The target was acylphosphatase from the PVC group.

Target sequence: MKSPGEQRREIFYSGHVQGVGFRYSVCHLAQRYEVSGFVRNLPDGRVHVVIEGPIKELRGLTTDIAQKMEHYIRSTKTSDLDASGEFEGFGIRF

Starting minibinder sequence: SELFDYYLKELNINEIVLKMIKEDKKELRRRIREAERMLKEAEEELREKIRRRIEAYKDQLEDAMGYEEKSKKRKKVLIAMLAILAAQ

Computed backbone of the complex, before any changes:
């Protein structure tokens, strides 16, 4: 069950994003924000991030990821949606 | 102080991440063992798909171990910074 006013952001990162600690860097940064969701590696070489929370928290986290991982990211694909409320906490998926 | 509180918060986050890595490594090792078992029984056309899966899990395990080493070093630095600030 989702909280009112919460949003969902789905992000796909392309570049040299696997094998460089990307997922764990996202986990670290996510602990600074009131967000839930997950990060995972995709078979096509991308990193997939799904986050839910207040829009200011999603924007802050997204900005921090982009800044910290700037040298690894070649391109980013972002979609904003209504929150599903399905997540408890933030973690890694396979 | 604000600086002390910042480093304490970062140390706590670092500990949370180290716990996540430990659990991730356990699951990766389990998935590798399971996939290796499946590989032993697989027909030829499926074997290459399973081999690629095993390699992907092994790459992820190496990534986890590398980040874990960085996090352990970061923990030492954060503890040292907190000790310095507490002595003021």
């Amino acid at each position: 069950m989702k909280s009112p006013g919460e949003q969902r952001r789905e992000i796909f990162y392309s570049g040299h994003v696997q094998g460089v600690g990307f997922r764990y860097s996202v986990c670290h940064l996510a602990q600074r924000y009131e967000v839930s969701g997950f990060v995972r590696n995709l078979p096509d070489g991308r990193v997939h991030v799904v986050i839910e929370g207040p829009i200011k928290e999603l924007r802050g986290l997204t900005t921090d990821i982009a800044q910290k991982m700037e040298h690894y990211i070649r391109s980013t694909k972002t979609s904003d949606l209504d929150a599903s409320g399905e997540f408890e906490g933030f973690g890694i998926r396979f | 102080s604000e600086l002390f509180d910042y480093y304490l918060k970062e140390l706590n986050i670092n500990e949370i991440v180290l716990k996540m890595i430990k659990e991730d490594k356990k699951e990766l090792r389990r998935r590798i063992r399971e996939a290796e078992r499946m590989l032993k029984e697989a027909e030829e056309e499926l074997r290459e798909k399973i081999r690629r899966r095993i390699e992907a899990y092994k790459d992820q395990l190496e990534d986890a171990m590398g980040y874990e080493e960085k996090s352990k070093k970061r923990k030492k630095v954060l503890i040292a910074m907190l000790a310095i600030l507490a002595a003021q």

All structures and binding outcomes here were predicted by modelling rather than measured.

The first step, binder mutation D24L, was predicted to weaken binding. On the binder's first helix, D24 had hydrogen-bonded to target Y24 and rested against target I92 and F94. Leucine touched all three but could not make the hydrogen bond, and binder Q60 and D63 each lost a hydrogen bond too. This suggested that the site needed a polar group despite its hydrophobic neighbours. The starting design remained the parent, the best so far.

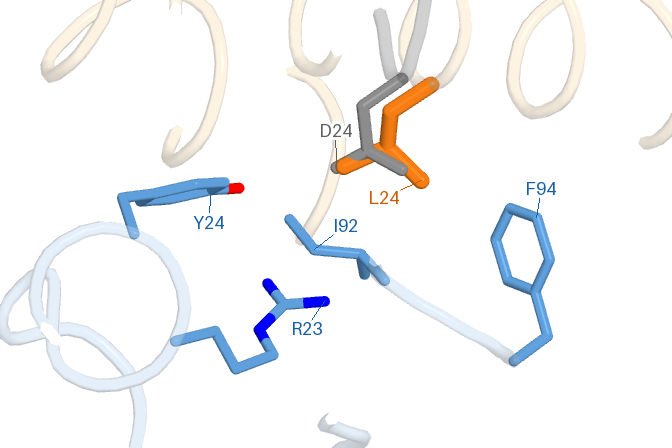
D24L is shown with the old side chain in gray, the new one in orange, and target R23, Y24, I92 and F94 in blue. Dashes in these pictures mark polar contacts in a single prediction; a bond that most other predictions lack is treated as absent in the text.

Next came D24E/A86G, which was predicted to strengthen binding greatly and became the parent. Glutamate, one carbon longer than aspartate, kept the hydrogen bond to target Y24, lay against that residue and target I92, and formed a salt bridge with target R23. Position 86, on the binder's second helix, had no consistent target contact before or after. The salt bridge was a tempting explanation, but this step could not separate the two mutations.

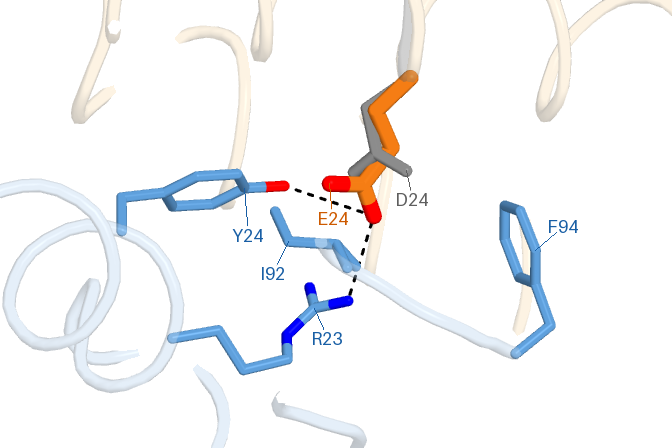
D24E is shown beside target R23, Y24, I92 and F94.

With V17H, predicted binding weakened sharply. The valine on the first helix had sat against target H28, whereas histidine met target Y24 and hydrogen-bonded to target S25. The binder shifted, and its E10 lost its bonds to target H28 and R32. The larger, polar ring probably did not fit where the compact valine had.

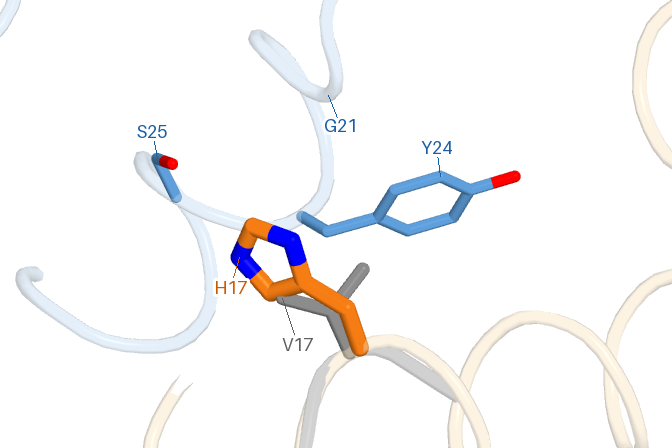
V17H is shown near target G21, Y24 and S25, with the old binder superimposed on the new pose.

D63Y, on the second helix, was predicted to weaken binding greatly. Aspartate had touched target G19, hydrogen-bonded to the backbone of target G21 and paired with the charge of target R23. Tyrosine bonded to the same loop's backbone at V20 and G21 and reached target Y24, but gave up the salt bridge. Contacts with target H28, I92 and F94 were lost as well, so both the missing charge and the added bulk may have mattered.

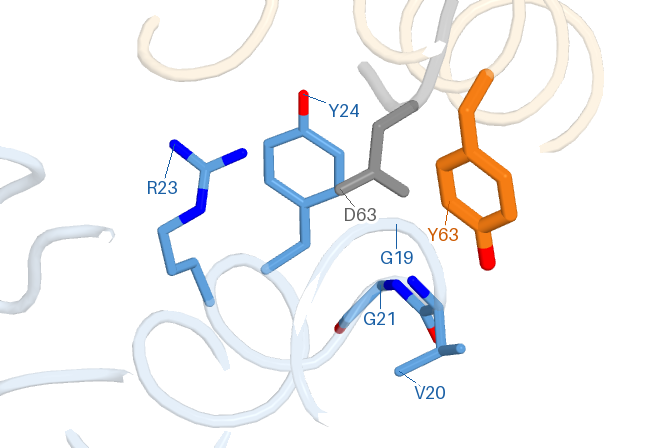
D63Y is shown with target G19, V20, G21, R23 and Y24.

At the same position, D63E left predicted binding about the same and was not kept. Glutamate preserved the salt bridge to target R23 and bonded to the backbone of target V20 and G21. Since tyrosine had also made those backbone bonds, the comparison suggested that a slim acidic side chain mattered more than extra bonds to the loop.

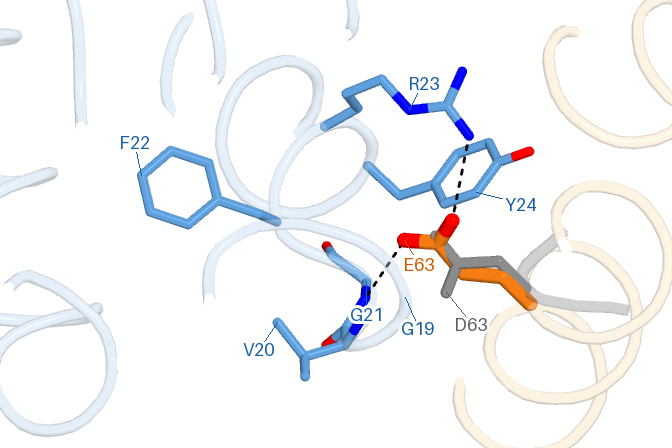
D63E is shown along the target stretch from G19 to Y24.

A large weakening of binding was predicted for Y67R. The tyrosine, on the second helix, had lain across target G21, Y24 and S25. The variant could not be placed reliably on the target, so its contacts were unknown. Losing a broad aromatic surface was one plausible cause, and bringing a positive charge into the region of target R23 was another.

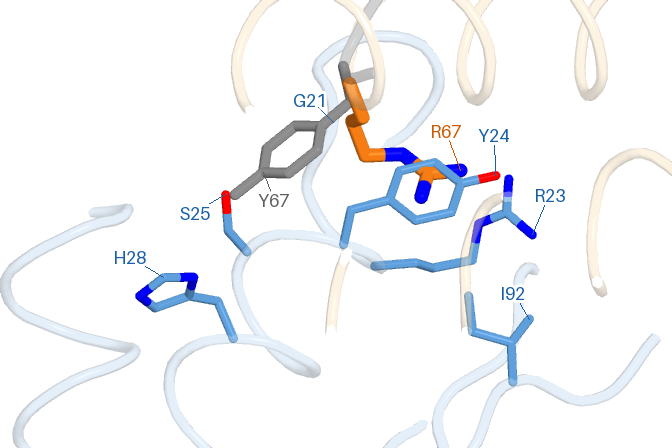
Y67R is shown superimposed on the parent's pose, with target G21, R23, Y24, S25, H28 and I92.

The next step, A56F, was predicted to strengthen binding. The small alanine on the second helix had made no lasting contact with the target, while phenylalanine reached target N41, L42 and P43, where a strand runs into a loop. Elsewhere, binder V17 gained contact with target C27, binder Y67 lost target S25, and binder R74 no longer sat near the like-charged target R32. The ring most likely helped by covering a previously unused surface. A56F joined D24E/A86G in the parent.

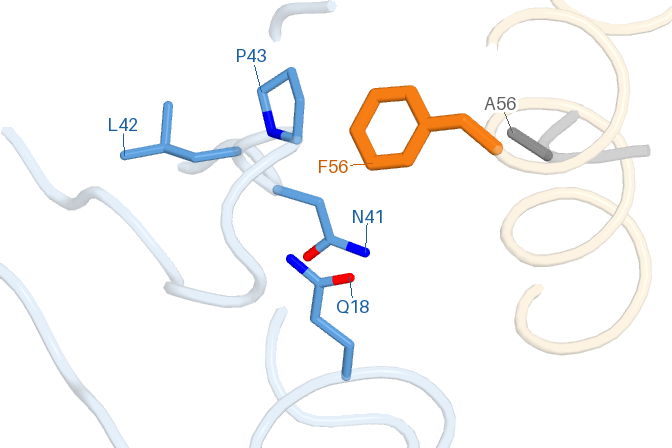
A56F is shown with target Q18, N41, L42 and P43.

Against this new parent, E10H was predicted to weaken binding. Early in the first helix, the glutamate had made a hydrogen bond to target H28 and a salt bridge to target R32. Histidine only grazed target H28. With no negative charge and a less flexible shape, it apparently could replace neither interaction.

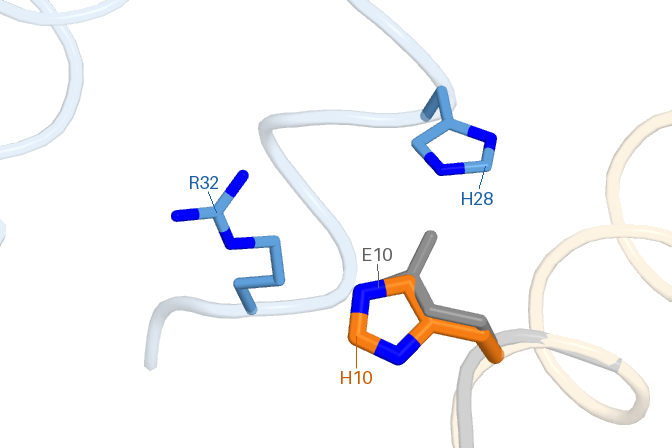
E10H is shown next to target H28 and R32.

The reversion E24D made no appreciable difference to predicted binding, and the parent kept E24. Aspartate still hydrogen-bonded to target Y24 and touched it and target F94, but lacked the salt bridge to target R23. That bridge therefore seemed dispensable, at least with binder F56 present. The result cautioned against crediting the earlier D24E/A86G gain to glutamate alone, and the contacts left the size of that gain unexplained.

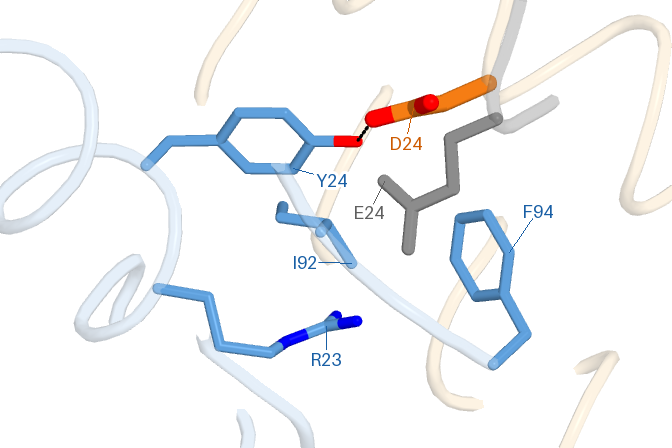
E24D is shown among target R23, Y24, I92 and F94.

Predicted binding weakened with M20F. Methionine, on the first helix, had leaned on target C27, and phenylalanine added target Y24, G91 and I92. However, binder E24 lost both its hydrogen bond and its packing with target Y24, and binder V17 came away from target C27. The rigid ring seemed to win its contacts by crowding out more useful ones.

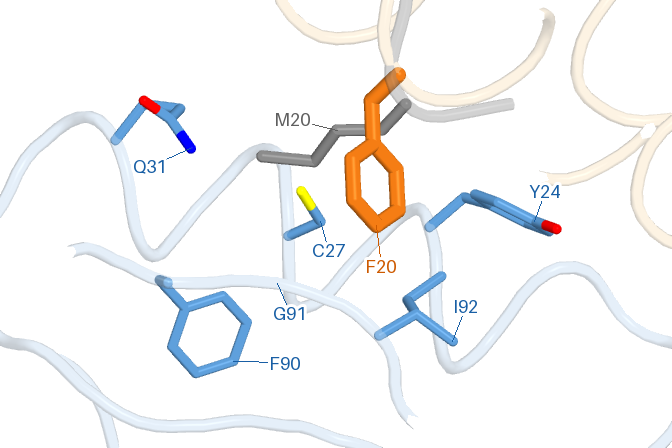
M20F is shown with target Y24, C27, Q31, F90, G91 and I92.

The double mutation I13V/I21R was predicted to weaken binding severely. On the first helix, I13 had nestled against target H28 and Q31, and I21 against target Y24. Modelling gave no trustworthy arrangement for the variant complex. Shortening one hydrophobic side chain and making the other long and charged could each have disturbed the fit between the helices, but neither mutation was tested alone.

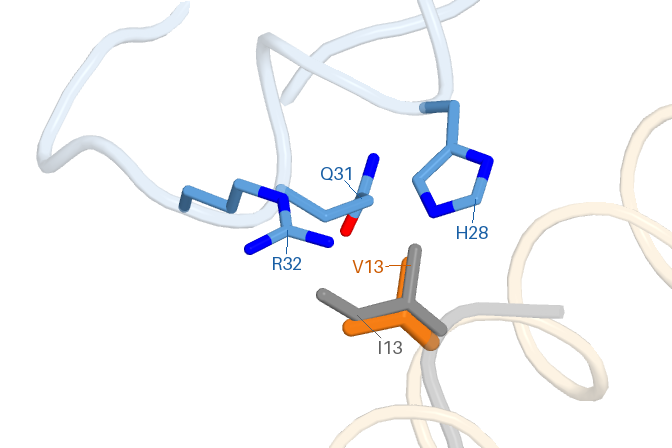
I13V is shown near target H28, Q31 and R32.

E10S left predicted binding essentially unchanged and was not carried forward. Serine gave up glutamate's hydrogen bond to target H28 and replaced the salt bridge to target R32 with a hydrogen bond, while binder I13 gained contact with that arginine. Read alongside E10H, this suggested that binder position 10 needed a polar link to target R32, though not necessarily a charged one.

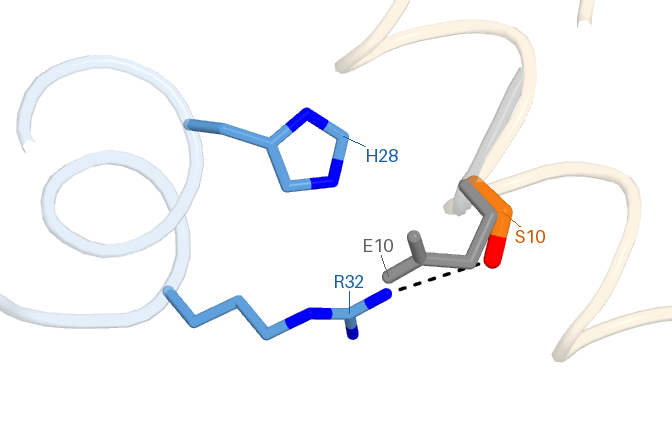
E10S is shown beside target H28 and R32.

For V17D, the prediction was much weaker binding. Valine had fitted against target C27 and H28. Aspartate hydrogen-bonded to target H28 and Q31 but left C27, and binder E10, I13 and Y67 each lost an interaction. As with histidine here, new hydrogen bonds did not compensate, probably because this spot suited a small hydrophobic group and a charge is costly to remove from water.

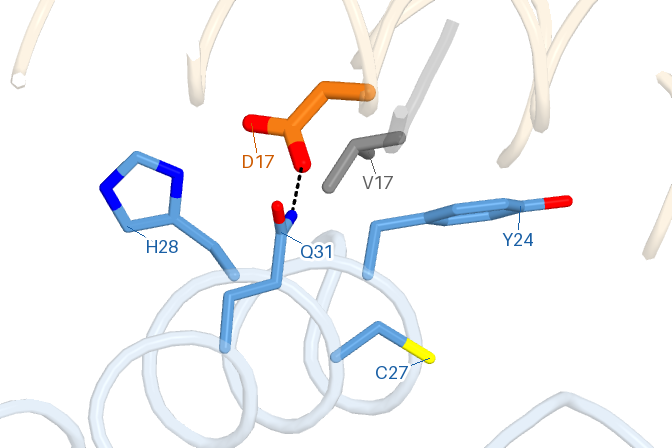
V17D is shown with target Y24, C27, H28 and Q31.

Together, Q60T/D63Y were predicted to weaken binding greatly. Both original residues on the second helix had held target R23, glutamine by a hydrogen bond and aspartate by a salt bridge. In the variant the binder moved, with threonine only brushing target G21 and S25 and tyrosine resting on target Y24. Releasing the arginine was a likely cause. Because D63Y alone had been very damaging in an earlier parent, the share due to Q60T was unclear.

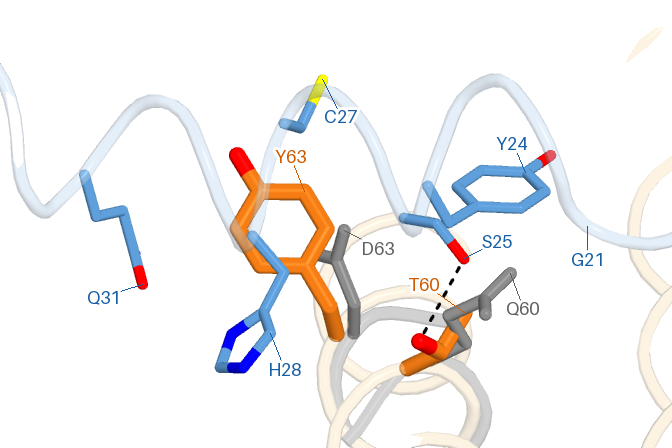
Q60T/D63Y is shown with target G21, Y24, S25, C27, H28 and Q31, with the old binder superimposed on the new pose.

Another pair, E24W/F56Y, brought a steep fall in predicted binding. Tryptophan lay against target R23, I92 and F94 without glutamate's salt bridge or its hydrogen bond to target Y24. Tyrosine exchanged phenylalanine's packing on target N41, L42 and P43 for a hydrogen bond to the N41 backbone. Binder D63 also lost its hold on target G19 and G21. Either mutation could have been responsible, since one removed polar bonds and the other gave up ring packing.

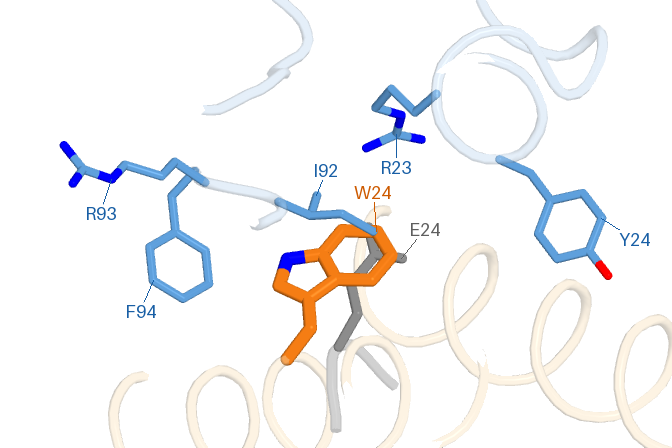
E24W is shown with target R23, Y24, I92, R93 and F94.

Q60M had little effect on predicted binding, so the parent stayed as it was. Methionine lost glutamine's hydrogen bond to target R23 but still lay along that residue and also touched target N41. A long, flexible side chain that packed well thus seemed sufficient here.

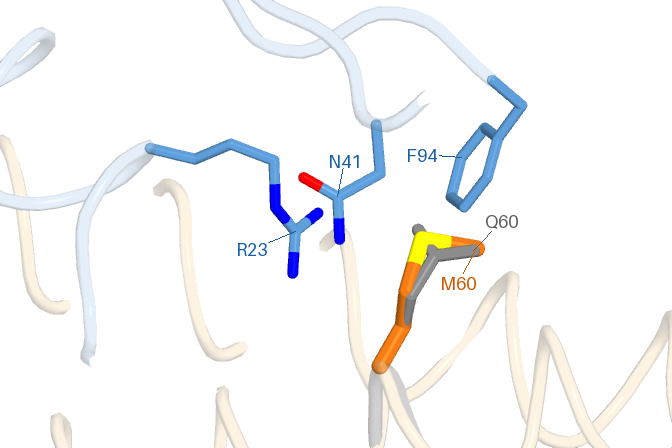
Q60M is shown near target R23, N41 and F94.

The best design overall carried D24E/A56F/A86G. Its interface was modelled with confidence, and it was predicted to bind far more strongly than the starting design.

Final sequence: SELFDYYLKELNINEIVLKMIKEEKKELRRRIREAERMLKEAEEELREKIRRRIEFYKDQLEDAMGYEEKSKKRKKVLIAMLAILGAQ

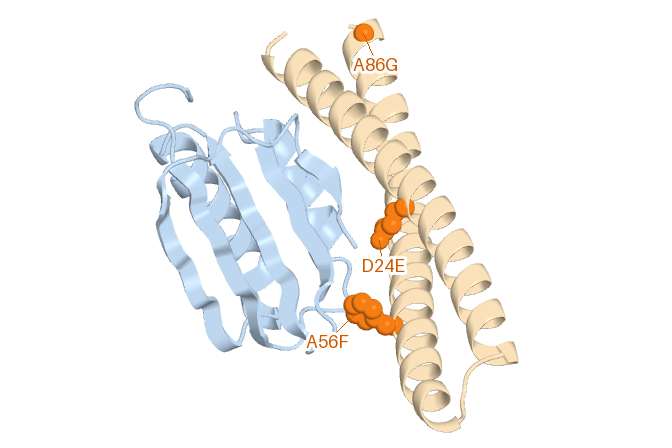
The whole final complex is shown with the target in pale blue, the binder in pale orange and the side chains that differ from the start as orange spheres.

For this target, the predictions favored a hydrophobic face on the binder's first helix, made of I13, I16, V17, M20 and I21, set against the target helix bearing Y24, C27, H28 and Q31. Within that face, the clearest preferences were for compact, nonpolar valine at 17 and for flexible methionine over phenylalanine at 20. Polar links flanked it, with glutamate or serine at binder position 10 reaching target R32, and glutamate or aspartate at binder position 24 bonding to target Y24. Binder E27, L28 and R31 met target F94 but were never varied.

On the binder's second helix, the predictions favored phenylalanine at 56 to cover target N41, L42 and P43, the only gain traced to a single mutation. They also favored glutamine or methionine at 60 alongside target R23, an acidic residue at 63 to engage both that arginine and the backbone of target G21, and tyrosine at 67 against target G21 and Y24.

The binder changes to avoid were histidine at 10, polar or charged groups at 17, hydrophobic replacements at 24, tyrosine at 63, arginine at 67 and the I13V/I21R pair. Filling an unused patch strengthened predicted binding, whereas new contacts made at the expense of established ones generally did not.